Mutating a minibinder against a DDE domain-containing protein

The target was a DDE domain-containing protein from Pseudomonadota, or possibly one domain of it: MSLTKAPKRHRFPVSIISQAVWLYYRFNLSYRDVQEQLAFRGIILSHETVRKWCTKFALHFIDVIKKHERKPSDKWHLDEMALKINGEVFVLWRAVDSDGIELDIFLQKHRNKKSAIRFLSRLLGTYPAPRVIVTDKLKSYVKPIQFMCRKADHRTHKRLNNRIENAHQPTRRKEKCLIKFKSAPGVQRLLSLMGKVRNIFSVEVSRYKNKAPDQRFAFAAAKTIWLEAALELLSV

The starting binder had 72 residues: QEEEELDENSPEQLLKDLAPMIPVLIKVFLQENAGNESLTDEDKLKGMLQIAKEAAEFFFDDSDDDDDEAQQ

Folding the sequences together gives this model.
């Protein structure tokens, strides 16, 4: 299988397409920044082409990364943050496990009971119920957790939220760019892939856990998953 | 799926919200009772029907806590 092949209806090899997508979602780069980095290597294309690839292929890369994810730990941290999208305020719901792996994000309009039910339904539909759920202070979680995760130990401690605050930082850095988006579905895809990319490429978990694996080994494993996803773009 | 789904309280949207909840709750119920050989298939079916009823009642119960994002 060759990374030099182009997918159907594309003029560029999957190696170039996947690298453009990776740069955009892994780092805090604009589409024009990605275009410039590729141009430095002699690869000439428009930032609109980068945008189209990132939009078109985000869900594919999300799906492949999900297949390779290990089971999450049984302790989840849930929180929310406000985001503006095209002048309208939304609430981004986020879940992170005890190892810093982002389990899910979900963009909704409210911090109410129904929003908590929707988010828990997504999590419990994907993963086994956790032993512990940590939330900050939002009362809207109390009854949904009791009803949907009745065996889970629900903890509410402000100091336990430091881990999820670190997971919010990449979103805050991208928030300026989110003003350009006109739809919540577009932002949902963007933040979902950013989170999945950070799950396999970030070394922040090893910093807190003092894990033994060499950072080079961890990066090589993540790159293998990413290139597998790129090669799958050749399949029809 | 032509519509924007702007109204979070339309009957169609409320059903979409409730629909994913029920299978999750049923899965948890069946897991919790997988080793309970004293339950008949009829008992399990009654349990699943009760879960669906309680989920709907819970979901539509607006006496919840002041989650006051609704802007008053």
């Amino acid at each position: 299988m060759s990374l030099t092949k182009a997918p159907k209806r594309h003029r560029f090899p999957v190696s170039i397409i996947s690298q453009a997508v990776w740069l955009y979602y892994r780092f805090n780069l604009s589409y024009r920044d990605v275009q410039e980095q590729l141009a430095f290597r002699g690869i000439i294309l428009s930032h609109e082409t980068v945008r189209k690839w990132c939009t078109k292929f985000a869900l594919h890369f999300i799906d492949v990364i999900k297949k390779h994810e290990r089971k999450p730990s049984d302790k989840w941290h849930l929180d929310e943050m406000a985001l503006k999208i095209n002048g309208e305020v939304f609430v981004l719901w986020r879940a992170v496990d005890s190892d810093g792996i982002e389990l899910d994000i979900f963009l909704q309009k409210h911090r109410n009971k129904k929003s908590a039910i929707r988010f828990l339904s997504r999590l419990l539909g994907t993963y086994p119920a956790p032993r512990v759920i940590v939330t900050d202070k939002l009362k809207s979680y109390v009854k949904p957790i009791q009803f949907m995760c009745r065996k889970a130990d629900h903890r509410t401690h402000k100091r336990l939220n430091n881990r999820i605050e670190n997971a919010h930082q990449p979103t805050r850095r991208k928030e300026k760019c989110l003003i350009k988006f006109k739809s919540a579905p577009g932002v949902q895809r963007l933040l979902s892939l950013m989170g999945k990319v950070r799950n396999i490429f970030s070394v922040e978990v090893s910093r807190y856990k003092n894990k033994a694996p060499d950072q080079r080994f961890a990066f090589a494993a993540a790159k293998t998953i990413w290139l597998e996803a790129a090669l799958e773009l050749l399949s029809v | 799926q032509e519509e924007e789904e702007l109204d979070e309280n339309s009957p169609e949207q409320l059903l979409k919200d409730l629909a994913p909840m029920i299978p999750v709750l049923i899965k948890v119920f069946l897991q919790e009772n997988a080793g309970n050989e004293s339950l008949t298939d009829e008992d399990k079916l009654k349990g699943m029907l009760q879960i669906a009823k309680e989920a709907a009642e819970f979901f539509f119960d607006d006496s919840d806590d002041d989650d006051d994002e609704a802007q008053q």

The site was a mostly helical surface where the target's hydrophobic I117, L124, F147 and M148 lay among basic residues, including K113, K114, R118, K143 and R150. The binder covered the hydrophobic patch with M21, V24 and L25 from its first helix and F58 and F59 from its second, while its D17 and E32 formed salt bridges with target R118 and R150. All structures and outcomes described here were computed and remain unverified by experiment.

The first mutant, Q1N, tied with the starting design on predicted affinity. Neither glutamine nor asparagine made a lasting contact from the binder's N-terminus, so shortening the side chain had little to act on.

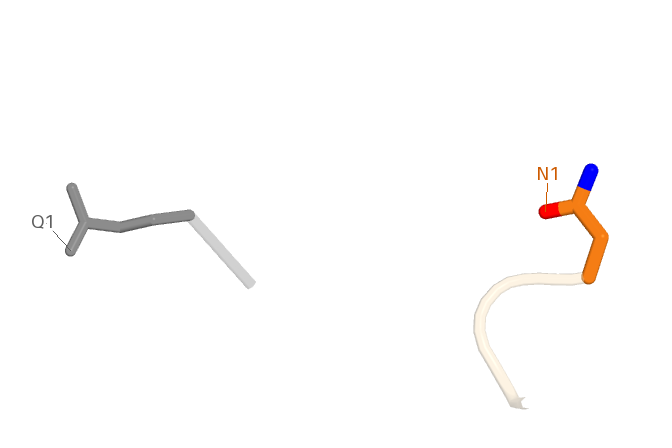
Q1N, with the old binder overlaid on the new pose, the old side chain gray and the new one orange; target residues, blue in other close-ups, are too distant to be drawn. Dashes in these pictures mark polar contacts in a single prediction; the text goes by what most predictions agree on, which may be fewer bonds.

With D17Y/E69K applied, binding was predicted to hold. On the first helix, tyrosine gave up the salt bridge to target R118 but lay against both R118 and K114, which may have compensated. In the tail, lysine lost the glutamate's contacts with target H110 and R111. The pair was not kept.

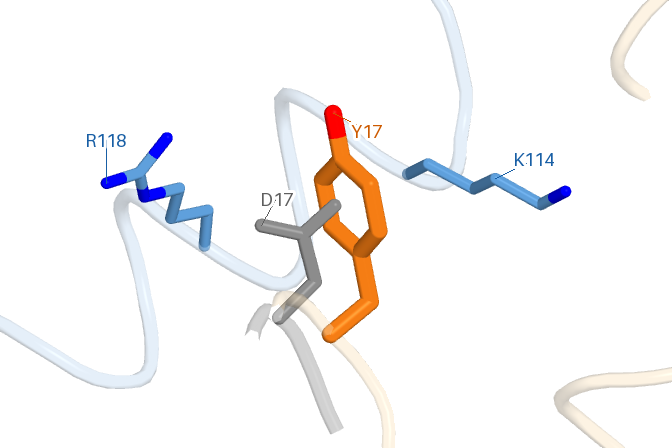
D17Y, with target K114 and R118.

Modeling suggested that the binder retained its affinity upon D66E. Neither acid at this tail position engaged the target steadily. New contacts appeared elsewhere, including a salt bridge from binder D67 to target K139, but brought no evident benefit, and D66 stayed.

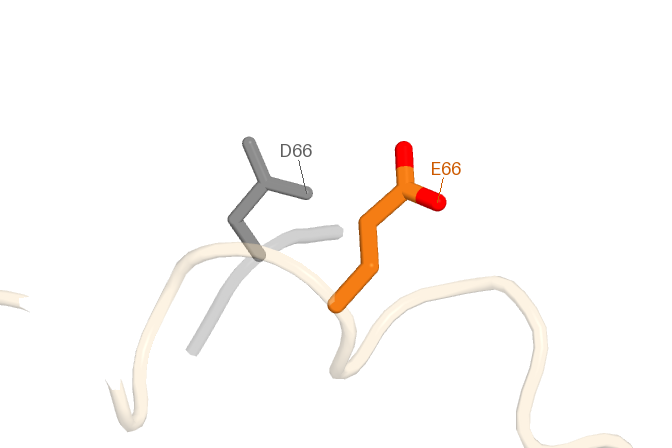
D66E, with no target residue near enough to be drawn.

The D61Q mutant came out level with the starting design in computed affinity and was set aside. In the loop after the second helix, the backbone hydrogen bond from position 61 to target K113 disappeared. Neighboring D62 formed a salt bridge with that lysine, perhaps making up the difference.

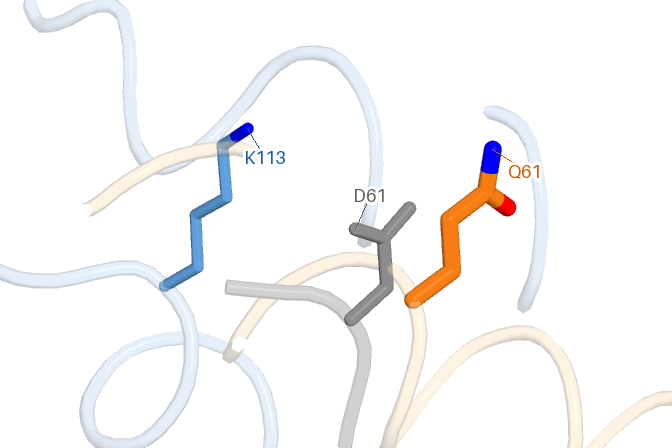
D61Q, with target K113.

With M21S/F58D, predicted binding was reduced. M21 had rested on target I117, F147 and M148, and F58 had fitted among K113, I117, K143, P144 and F147. The mutant could not be placed reliably, so its contacts were unknown. Small polar residues probably left the hydrophobic patch poorly covered, though the cost could not be divided between the mutations.

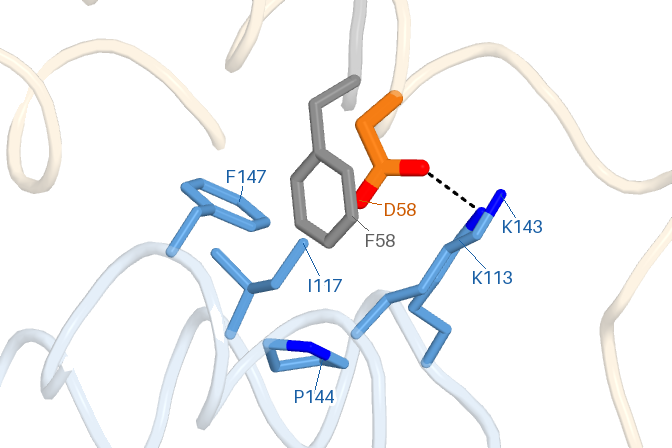
F58D, with target K113, I117, K143, P144 and F147.

Upon M21S/F59H, the modeled binder lost affinity. Besides removing the methionine, this put a more polar ring where F59 had met target K114 and I117. Again, no trustworthy binding mode emerged. Suspicion fell on M21S, which this mutant shared with the previous one, but it was never tested alone.

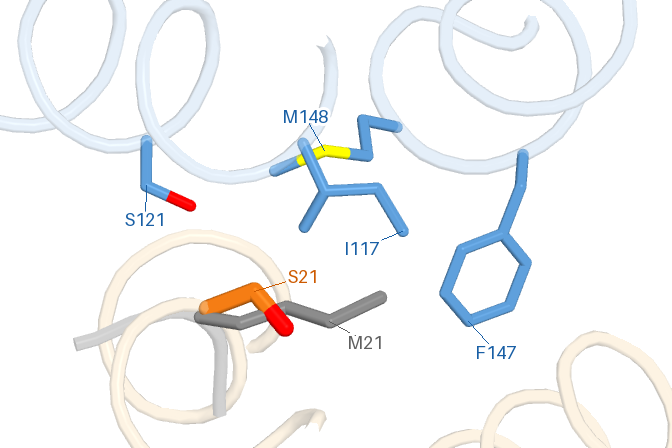
M21S, with target I117, S121, F147 and M148.

Against the starting sequence, still the best design so far, D64E tied on predicted affinity. The aspartate in the tail had lacked a stable partner, whereas the longer glutamate reached target K143 and formed a salt bridge. Meanwhile, the bridge from binder E32 to target R150 was lost, possibly offsetting the gain.

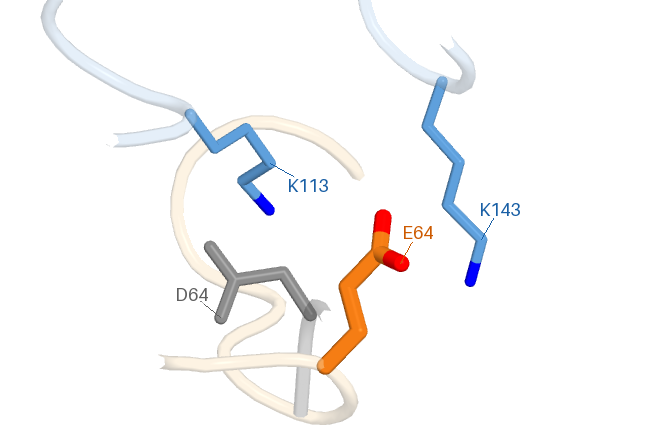
D64E, with target K113 and K143.

With L25Y/D61Q in place, binding was expected to weaken. L25 had sat against target F147 and M148, and the mutant's position on the target was uncertain. Since D61Q alone had been neutral, L25Y was the likelier cause. A bulkier ring with a hydroxyl may have fitted poorly into the leucine's hydrophobic space.

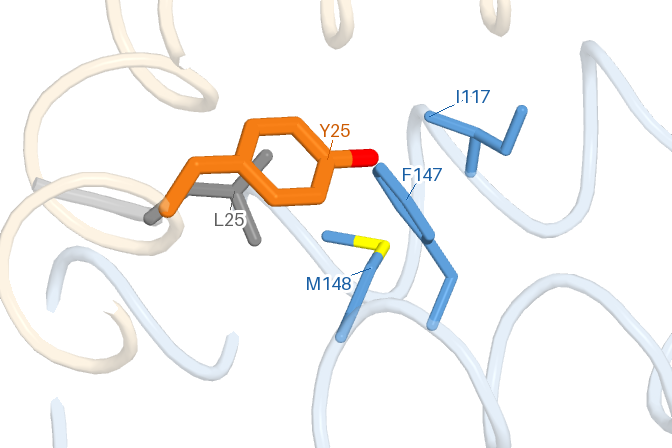
L25Y, with target I117, F147 and M148.

Modeling indicated a large loss of affinity upon K27S/E32R, both on the first helix. K27 had only grazed target L124 and G125, while E32 had paired with R150 and leaned on K151. There was no dependable structure for the mutant. Arginine facing those basic residues would plausibly be repelled, although losing K27 may also have mattered.

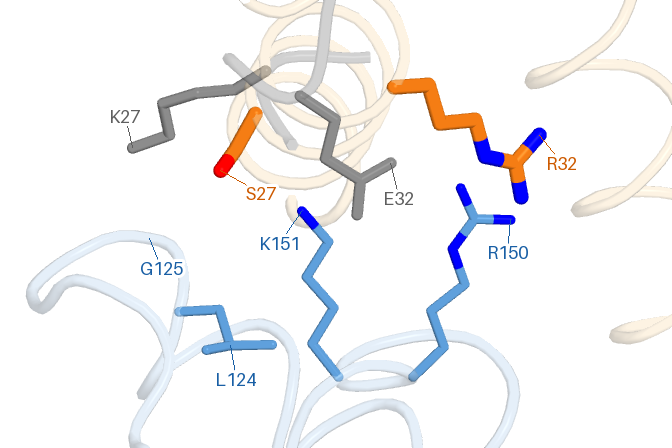
K27S/E32R, with target L124, G125, R150 and K151.

The F59Y/E69D mutant beat the starting design on predicted affinity and became the best design so far. On the second helix, Y59 stayed against target K114 but no longer met I117 in this model. In the tail, D69 hydrogen-bonded to target H110 and the backbone of R111, residues that E69 had simply rested against, and binder D68 also settled onto R111. A better-anchored tail was one possible explanation, but neither mutation was tried separately.

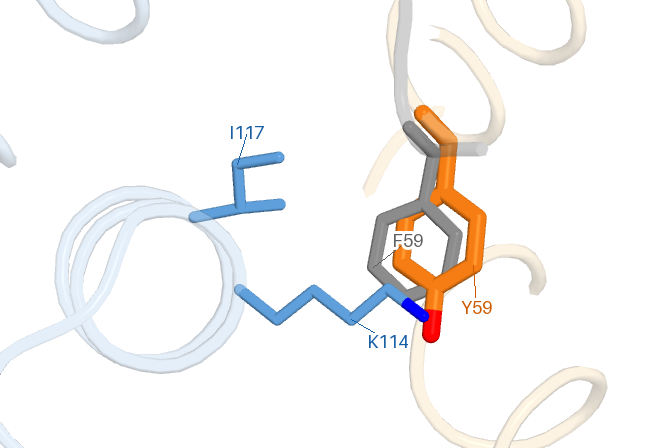
F59Y, with target K114 and I117.

With L14D added to that design, predicted binding was enhanced, and the mutation was carried forward. The leucine on the first helix had only brushed target K114, whereas aspartate formed a salt bridge with it, apparently a better match for this basic edge of the site. Farther along the helix, binder E32 gained hydrogen bonds with target K151.

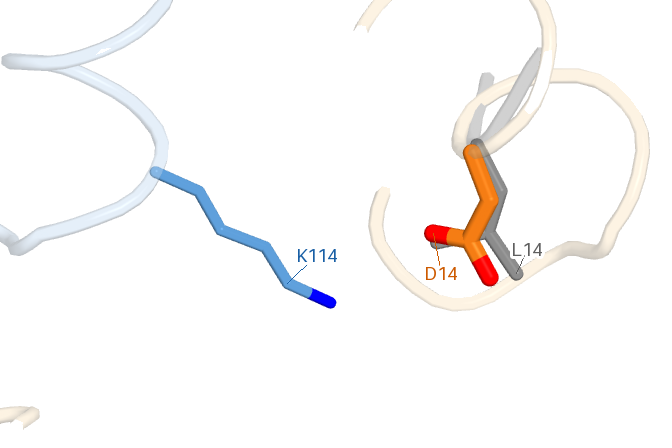
L14D, with target K114.

Upon E32Q, the binder kept its modeled affinity, and the best design so far stood. Glutamine still lay against target K151 but lost the glutamate's hydrogen bonds to it, and binder K27 and Q31 lost contacts along target Y127 to A129. A negative charge at position 32 therefore seemed dispensable. Any harm from the earlier E32R more likely came from the added positive charge or bulk.

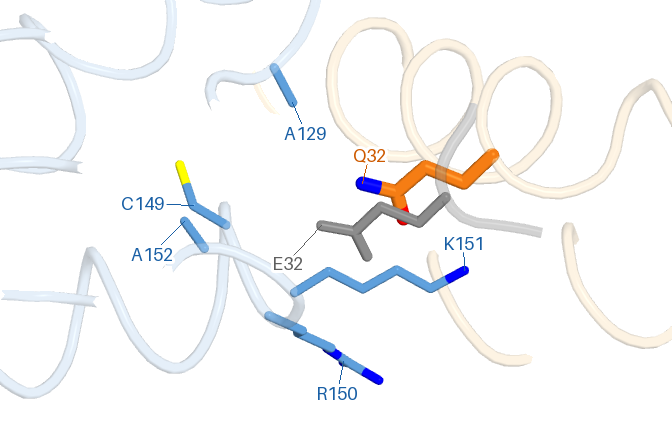
E32Q, with target A129, C149, R150, K151 and A152.

The D69N mutant matched the best design so far on computed affinity and was not adopted. Asparagine kept none of the aspartate's contacts with target H110 and R111. That this cost so little argued against those hydrogen bonds being the main reason for the gain from F59Y/E69D.

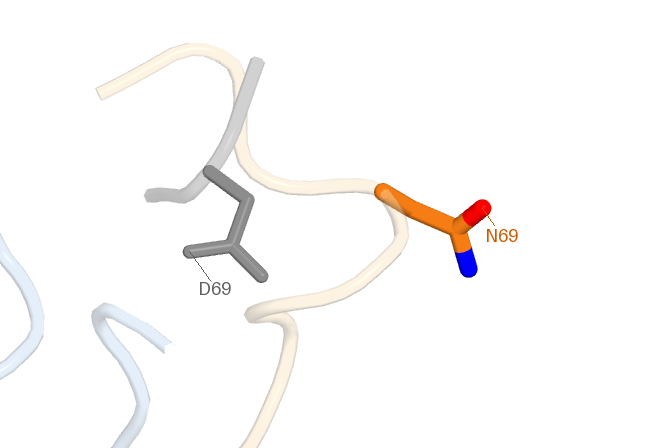
D69N, with the old binder overlaid on the new pose and no target residue near enough to be drawn.

With A55N/F58E on the second helix, binding was predicted to be maintained. Alanine had scarcely reached target F147, but asparagine lay against it and hydrogen-bonded to its backbone. E58 lost the ring's contacts with target I117 and P144, stayed against K143 and F147, and added a salt bridge to K113. Binder M21 and L25 also slipped off F147. New polar interactions may have balanced the lost packing, and neither mutation was kept.

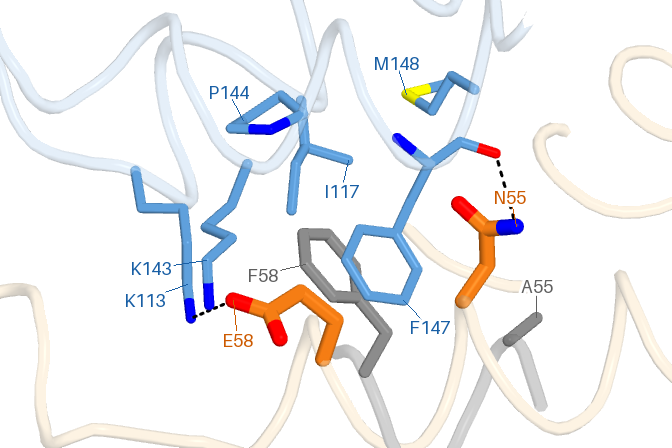
A55N/F58E, with target K113, I117, K143, P144, F147 and M148.

Modeling suggested that the binder gained affinity upon P20R, which was retained. Proline had made no consistent contact, whereas arginine reached target S121. Binder E8 also picked up contacts with target Q108, K109 and R118, while K27, V28 and Q31 lost theirs with target Y127 and A129. Since proline cannot donate a backbone hydrogen bond, removing it may have let the first helix sit more favorably, apart from anything the arginine contributed.

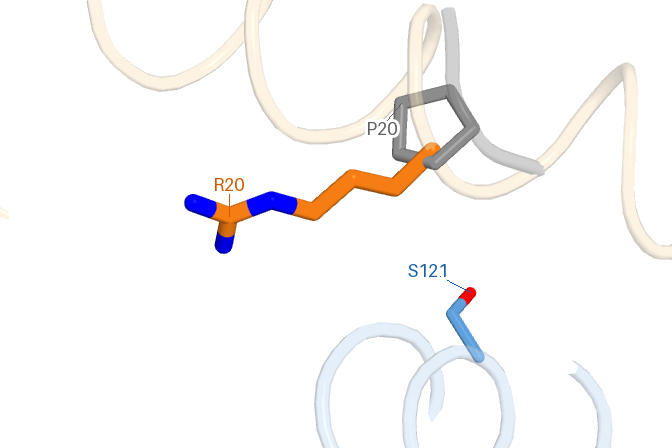
P20R, with target S121.

The best design overall carried L14D/P20R/F59Y/E69D, had a confidently modeled interface, and was predicted to bind far better than the start: QEEEELDENSPEQDLKDLARMIPVLIKVFLQENAGNESLTDEDKLKGMLQIAKEAAEFYFDDSDDDDDDAQQ

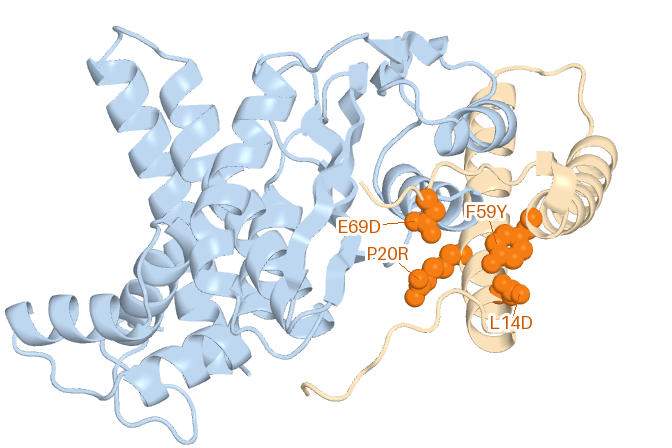
The final complex, with the target pale blue, the binder pale orange and the side chains of L14D/P20R/F59Y/E69D as orange spheres.

Taken together, the predictions favored a hydrophobic center with a largely acidic border. In the center, binder M21, V24, L25 and F58 covered target I117, L124, F147 and M148, with Y59 against K114 and, in the final model, I117 again. Aliphatic side chains suited positions 21, 24 and 25, and aromatic ones suited 58 and 59, although glutamate at 58 was tolerated alongside N55. At the border, binder D14 paired with target K114, E8 and D17 with R118, and E32 with R150. The evidence for needing an acid was clearest at 14, since 32 accepted glutamine and 17 accepted tyrosine in a double mutant. Position 20 favored arginine over proline, while individual contacts from the acidic tail came and went with little effect.

The predictions argued against tyrosine at 25 and, less certainly because they were tried only in pairs, against serine at 21 together with a polar replacement at 58 or 59. The combination they disfavored most was losing K27 while placing arginine at 32, opposite the target's R150 and K151.